Editing a nanobody against a Shewanella McjB-domain protein

The target, a microcin J25-processing protein McjB C-terminal domain-containing protein from Shewanella: MHTEITRLSKRLRRVFEKQAIRTELPHLCHFPKNSCQLASLYLGVLINRQFPTVYIELIHGRHRLKEENHYWLEVNGFSYDITADQFDDINEPIYAGLSNPLSTYFSPYHSTEVMQAFSDYQQVEGERSLSILAQIEVLLNQASPPS

The starting nanobody: QVQLQESGGGLVQAGGSLRLSCAASGGTSLVRNYAWFRQAPGKAREFAAGIYTRLGSTDYEDSVKGRFTISRDNAKNTMYLQMNSLKPEDTAVYYCAASLYVSRVVRLPESKFDYWGKGTQVTVSS

Modelled complex:
Amino acid sequence: MHTEITRLSKRLRRVFEKQAIRTELPHLCHFPKNSCQLASLYLGVLINRQFPTVYIELIHGRHRLKEENHYWLEVNGFSYDITADQFDDINEPIYAGLSNPLSTYFSPYHSTEVMQAFSDYQQVEGERSLSILAQIEVLLNQASPPS
Amino acid sequence: QVQLQESGGGLVQAGGSLRLSCAASGGTSLVRNYAWFRQAPGKAREFAAGIYTRLGSTDYEDSVKGRFTISRDNAKNTMYLQMNSLKPEDTAVYYCAASLYVSRVVRLPESKFDYWGKGTQVTVSS
């Protein structure tokens, strides 16, 4: 299970690094910078589609004094943070981590089940949210290796 | 902000049993780990037992394993430490602690715990 989720997470990261997807998701234009919320949200939706019984939370961490935010996933208690390396102290993304050390800096402020979080996002973005998901799925099918 | 209140401490004979309670209130939905720490006279505070809220998995310090059981009543937001076969070396102030640190590791270092109770004294006489 976590081997398969890690494989999906790595594939999605490569999709987000592609130039073409950046024009559909403005927050991804400097991936991994400033991409953590949408990248995490769509990863969580994709994991839910493949593993519908897995409990997935979108974690919103917040630095109280600096008004900085960071988002990642907790999947059956394992941390998946595919934009963690946007921060100087982290050299690579987190896949199936026992911990997210960034939660010391970005203390959890909200935690939402991922499909509820996607439903909330859809109420703001409407059909565009699904159009983006469809584009991501097409690109995932084209970008199978490596994992 | 999580508030923690311990109760159930006291004096007990060696070989006896005691149950500590920790009532949690406030923003408890964000807590991933609860733990009991203890501090014996003249010693550093040490981990005794912990529980990860999302899966209910537990861990224990070796010296208490098999004698202590941590559990949680989700409906009451209350954590318990059942202490059996008590020994004089179990004499300590017992602290309930809560962590917002995102980890499924049950035994976290003291520095990862954000909220602490005031402690409850357990004294085991021989």
């Amino acid at each position: 299970m976590h081997t398969e989720i890690t494989r999906l997470s790595k594939r999605l990261r490569r999709v987000f690094e592609k130039q073409a997807i950046r024009t559909e998701l403005p927050h991804l234009c400097h991936f991994p910078k400033n991409s953590c919320q949408l990248a995490s949200l769509y990863l969580g939706v994709l994991i839910n589609r493949q593993f519908p019984t897995v409990y997935i939370e979108l974690i919103h961490g917040r630095h109280r004094l600096k008004e900085e935010n960071h988002y990642w996933l907790e999947v059956n208690g394992f941390s998946y943070d595919i934009t963690a390396d946007q921060f100087d102290d982290i050299n690579e993304p987190i896949y199936a981590g026992l911990s997210n050390p960034l939660s010391t800096y970005f203390s959890p402020y909200h935690s939402t089940e991922v499909m509820q979080a996607f439903s909330d996002y859809q109420q703001v973005e409407g059909e565009r949210s699904l159009s983006i998901l469809a584009q991501i799925e097409v690109l995932l099918n084209q970008a199978s290796p490596p994992s | 902000q999580v508030q923690l209140q311990e109760s159930g401490g006291g004096l007990v004979q060696a070989g006896g049993s005691l149950r500590l309670s920790c009532a949690a209130s406030g923003g408890t939905s964000l807590v991933r780990n609860y733990a009991w720490f203890r501090q014996a006279p003249g010693k550093a505070r040490e981990f005794a037992a912990g529980i990860y809220t999302r899966l209910g998995s537990t861990d224990y310090e070796d010296s208490v394993k098999g004698r202590f059981t941590i559990s949680r009543d989700n409906a009451k937001n209350t954590m318990y430490l059942q202490m059996n076969s008590l020994k004089p070396e179990d004499t300590a102030v017992y602290y309930c602690a809560a962590s917002l640190y995102v980890s499924r590791v049950v035994r976290l270092p003291e520095s990862k715990f954000d909220y602490w109770g005031k402690g409850t004294q357990v004294t085991v006489s021989s």

The site spans target strands carrying E57, W72, E74 and P108 to H110, loops around G77 and L98, and a helix including P101 and S103. Structures and outcomes here are all computed, and no experiment supports the statements about binding. Residues are numbered sequentially along each chain, without an antibody scheme. Each step edits the incumbent, the best nanobody so far.

Step 1. Problem: The binder's S57 in CDR2 has no steady target contact, and its L100 in CDR3 grazes target S107 and P108. What do S57D and L100I do? Solution: Predicted affinity is much lower, and no reliable pose emerges. Such light contacts do not explain the drop.

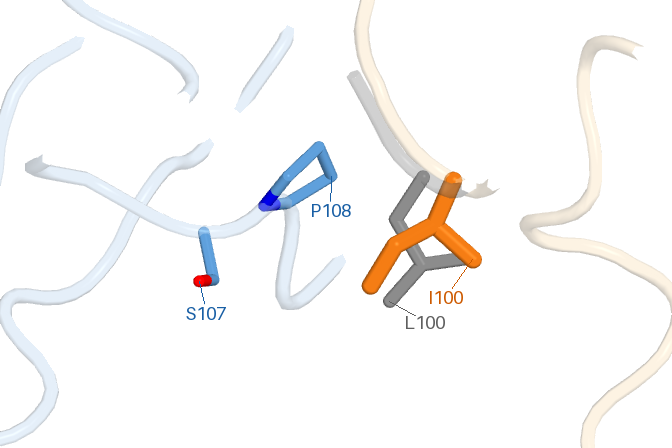
L100I near target S107 and P108, with the old side chain gray, the new one orange and target residues blue. Each close-up shows one of several predicted models, with close polar atoms joined by dashes; a bond that most other predictions lack is treated as absent in the text.

Step 2. Problem: In CDR3, binder Y101 lies against target S99, N100, P101 and S103, while binder S103 hydrogen-bonds to target S99 and the L98 backbone. How does Y101L with S103K fare? Solution: It is expected to be a far weaker binder, with an uncertain placement. Leucine may cover less surface, and lysine may be too long for serine's bonds.

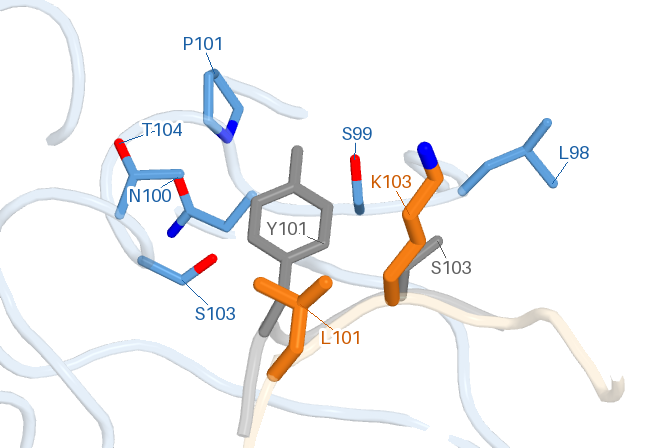
Y101L and S103K beside target L98 to T104.

Step 3. Problem: The binder's L30 in CDR1 rests on target P108, Y109 and H110, and its Y101 on the stretch around target P101. What follows from L30Y and Y101M? Solution: Predicted affinity falls sharply, leaving no trustworthy pose. A ring might crowd position 30, or flexible methionine might poorly replace the ring at 101.

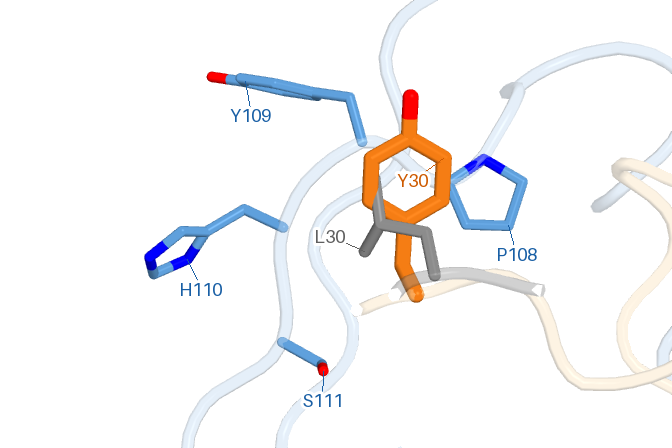
L30Y beside target P108 to S111.

Step 4. Problem: Binder L55 in CDR2 only brushes target N76, while binder Y101 meets target S99 to P101 and S103. What about L55F with Y101L? Solution: A much weaker binder is expected, and its position is unresolved. Each variant lacking Y101 has lost ground, suggesting that the ring matters, though it never changes alone.

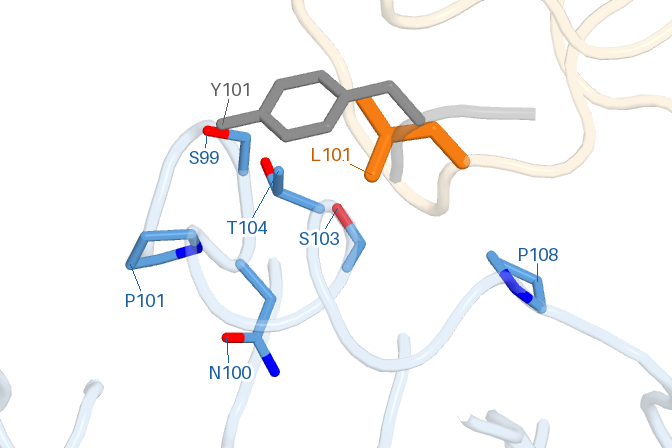
Y101L beside target S99, N100, P101 and S103.

Step 5. Problem: In CDR3, binder V102 touches target W72 and S103, and its backbone hydrogen-bonds to target N100 and S103. Binder Y115 has no steady contact. How do V102Y and Y115Q fare? Solution: Predicted affinity is higher, and this becomes the incumbent. Y102 keeps those interactions and also reaches target I59, E74 and P108, while Q115 stays clear. Binder R32 and Y52 lose their bonds to target E74. Broader packing may outweigh that loss, although Y115Q could contribute indirectly.

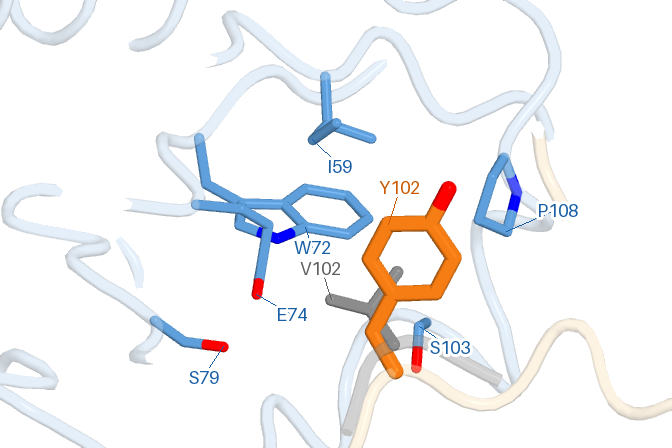
V102Y among target I59, W72, E74, S103 and P108.

Step 6. Problem: Binder R32 in CDR1 forms a salt bridge with target E57, and binder S103 bonds to target L98 and S99. What do R32G and S103N bring? Solution: Much lower predicted affinity, without a dependable pose. Glycine leaves no side chain for any contact, and asparagine may not match serine's bonding geometry.

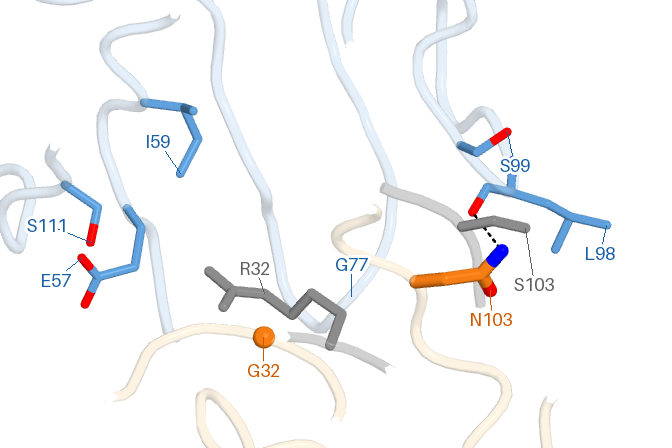
R32G and S103N near target E57, L98 and S99.

Step 7. Problem: Binder L100 grazes target S103 and P108, and binder Y102 covers target I59, W72, E74, S103 and P108. What happens with L100D and Y102V? Solution: The variant is expected to bind far more weakly and cannot be placed with confidence. Valine gave a defined pose in the starting design, so the new charge at 100 may be the larger problem.

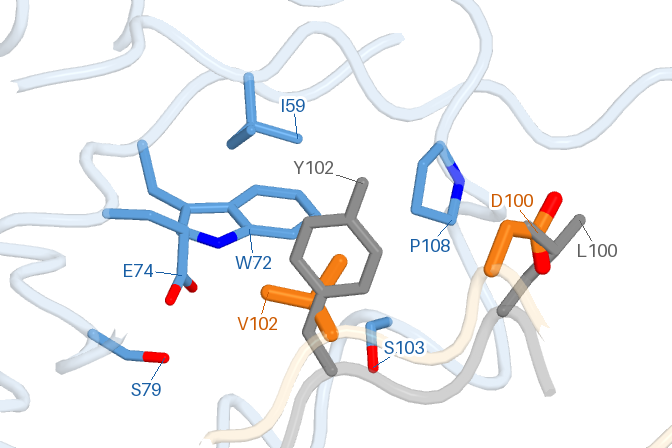
Y102V and L100D near target W72, S103 and P108.

Step 8. Problem: Binder S103 bonds to target L98 and S99, and binder V105 in CDR3 lightly touches that L98. Where do S103A and V105M lead? Solution: Predicted affinity drops steeply and the pose is uncertain. Alanine is small but has no hydroxyl, so serine's hydrogen bonding may matter beyond its size. The methionine could also be responsible.

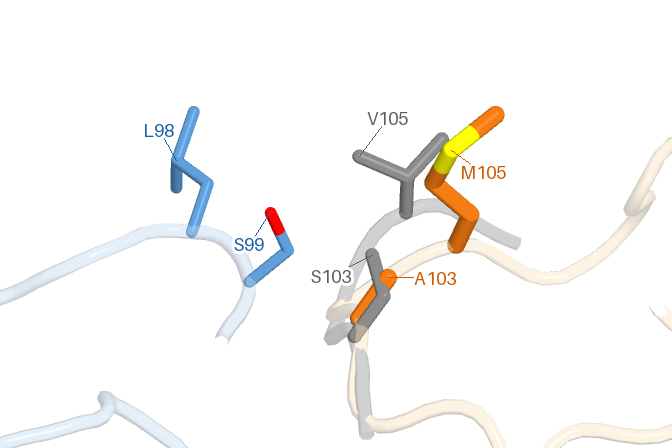
S103A and V105M beside target L98 and S99.

Step 9. Problem: Binder R54 in CDR2 pairs with target E57, and binder Y102 fills the patch around target W72. How does R54G with Y102L compare? Solution: It is expected to be a much weaker binder, lacking a settled pose. Glycine cannot make the salt bridge, a plausible cost, and leucine may fit the patch poorly.

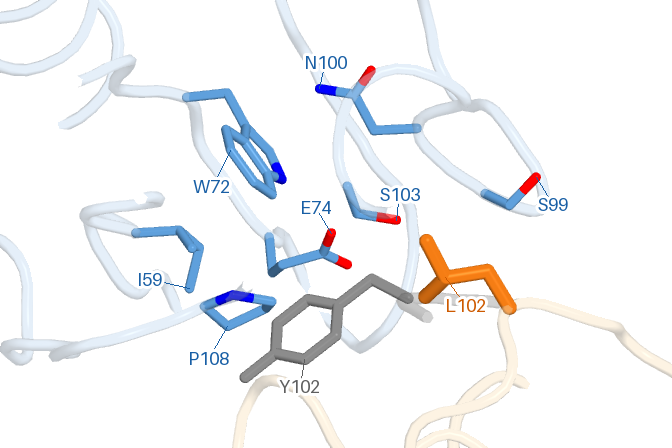
Y102L among target I59, W72, E74 and P108.

Step 10. Problem: Binder L30 now rests on target Y109 and H110, while binder L100 skims target S103 and P108. What comes of L30M and L100S? Solution: Predicted affinity is far lower, with no convincing placement. Every replacement of L100 has accompanied a loss, so it might support the CDR3 loop's shape, but its partner edits cloud that inference.

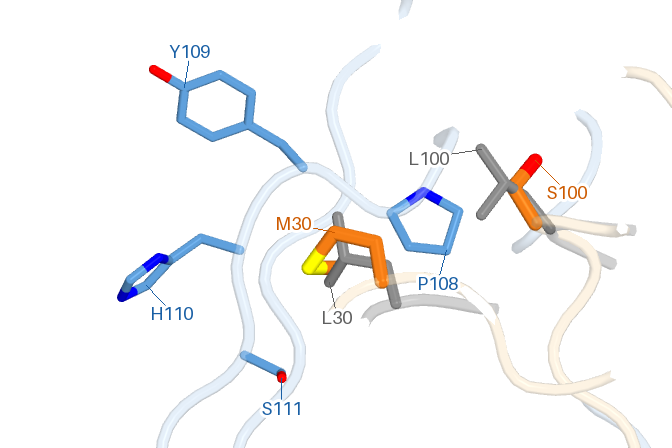
L30M and L100S near target P108 to S111.

Step 11. Problem: Binder Y101 contacts target S99 and P101, and binder S103 bonds to target L98 and S99. What is the effect of Y101M and S103P? Solution: A far weaker binder is expected, its pose undetermined. Besides the lost ring, proline removes the hydroxyl and constrains the backbone, which could distort this stretch of CDR3.

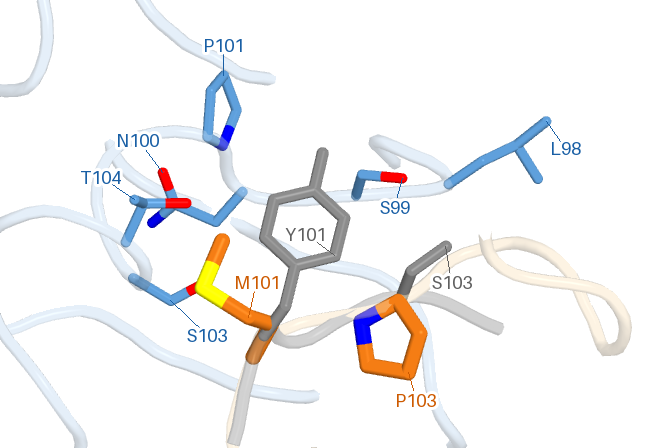
Y101M and S103P, laid onto the incumbent's pose, beside target L98 to T104.

Step 12. Problem: Binder R32 pairs with target E57, and binder Y102 spans target I59, W72, E74, S103 and P108. What do R32F and Y102V do? Solution: Predicted affinity is much higher, making this the incumbent, with Q115 retained. F32 gives up the salt bridge and lies against target E74 and P108. V102 keeps its backbone bonds and all the tyrosine's partners except I59. Since Y102V also appears in the loss at step 7, the pairing probably matters: a ring at 32 and compact valine may share this surface well.

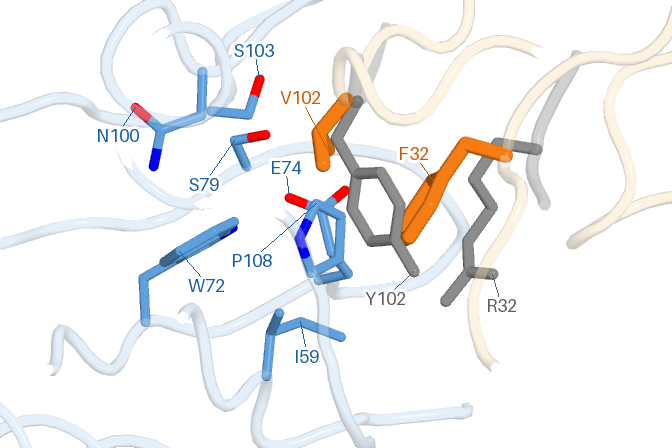
R32F and Y102V among target W72, E74, S103 and P108.

Step 13. Problem: In CDR2, binder Y52 sits against target G77, and binder R54 pairs with target E57. How do Y52W and R54T fare? Solution: Predicted affinity is much lower, and no reliable pose remains. Threonine removes the remaining salt bridge to E57, and tryptophan may be too bulky so near the target's backbone.

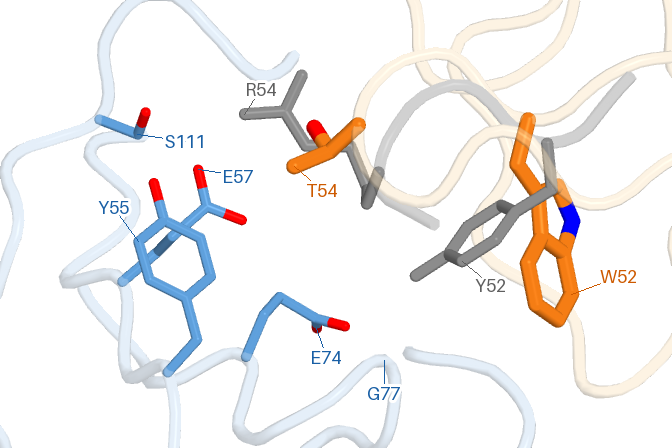
Y52W and R54T, laid onto the incumbent's pose, near target E57, E74 and G77.

Step 14. Problem: In CDR1, binder S29 brushes target Y109, and binder L30 lies along target P108 to S111. What follows from S29L and L30D? Solution: The variant is expected to be a far weaker binder, with a doubtful placement. Aspartate puts a charge where leucine provided nonpolar packing, which is probably costly, though S29L may share the blame.

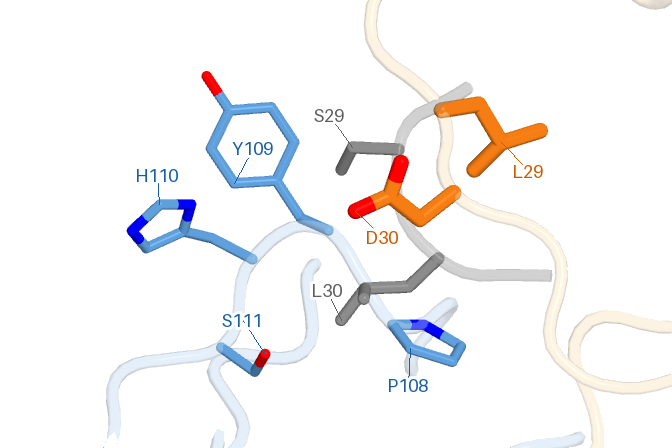
S29L and L30D, laid onto the incumbent's pose, beside target P108 to S111.

Step 15. Problem: Binder L55 grazes target N76 and G77. Binder R104 in CDR3 lies across target G77, F78 and L98, bonds to the N76 backbone and pairs its own backbone with L98's. What about L55M and R104S? Solution: Predicted affinity falls a long way, and the pose is unresolved. Serine could keep the backbone pairing but is probably too short for arginine's other contacts.

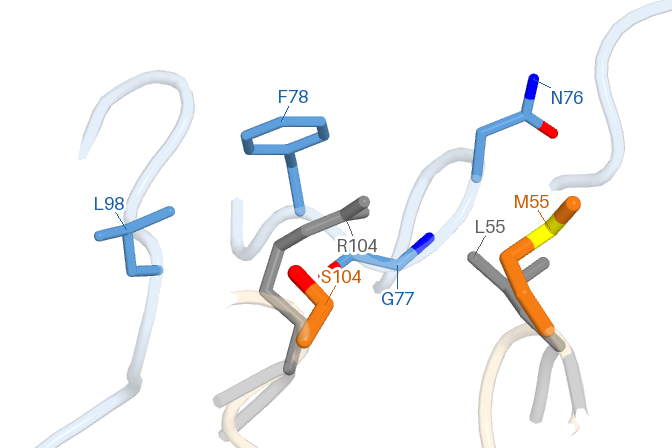
L55M and R104S, laid onto the incumbent's pose, near target N76, G77, F78 and L98.

Step 16. Problem: Binder Y52 meets target G77, and binder V102 nestles against target W72, E74, S103 and P108. Where do Y52H and V102N lead? Solution: A much weaker binder is expected, without a credible pose. Polar asparagine may suit the surface of W72 and P108 poorly, and histidine may cover G77 less well.

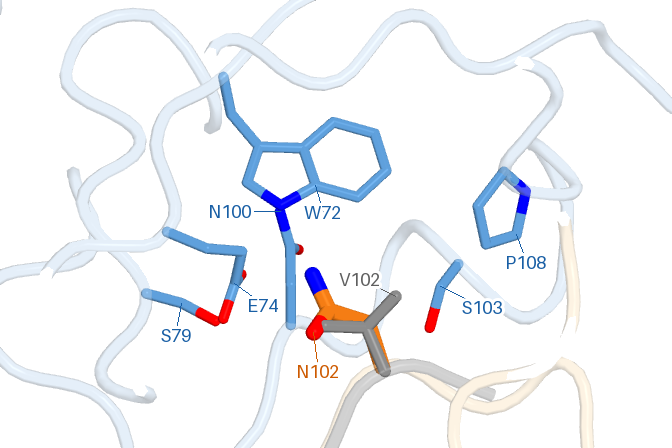
V102N, laid onto the incumbent's pose, among target W72, E74, S103 and P108.

The best design comes from step 12 and carries R32F and Y115Q, with valine restored at 102. Its predicted affinity is far above the start's, and its confidently modelled interface includes a salt bridge from binder D114 to target R64.

Its sequence: QVQLQESGGGLVQAGGSLRLSCAASGGTSLVFNYAWFRQAPGKAREFAAGIYTRLGSTDYEDSVKGRFTISRDNAKNTMYLQMNSLKPEDTAVYYCAASLYVSRVVRLPESKFDQWGKGTQVTVSS

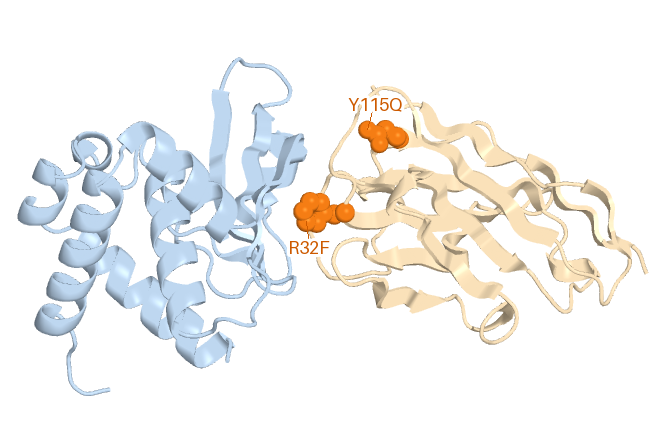
The final complex, target pale blue and binder pale orange, with side chains that differ from the start as orange spheres.

The predictions favor a binder whose CDR3 follows the target's L98 to N100 loop, with backbone bonds from positions 102 and 104. Around those bonds they favor the binder's Y101 ring against target P101, the small S103 hydroxyl at target L98 and S99, and the long R104 across target G77 and F78. The target's W72, E74 and P108 patch appears to suit nonpolar packing, best supplied here by binder F32 with V102. At the edges, the favored binder keeps L30 along target P108 to S111, Y52 against target G77 and a positive R54 opposite target E57.

The predictions discourage aspartate at binder positions 30 or 100, asparagine at 102, glycine at 32, shortening R54 or R104, and replacing Y101 or S103. Even the lightly touching L100 seems worth keeping. Because every step pairs two edits, each single-position preference remains an inference.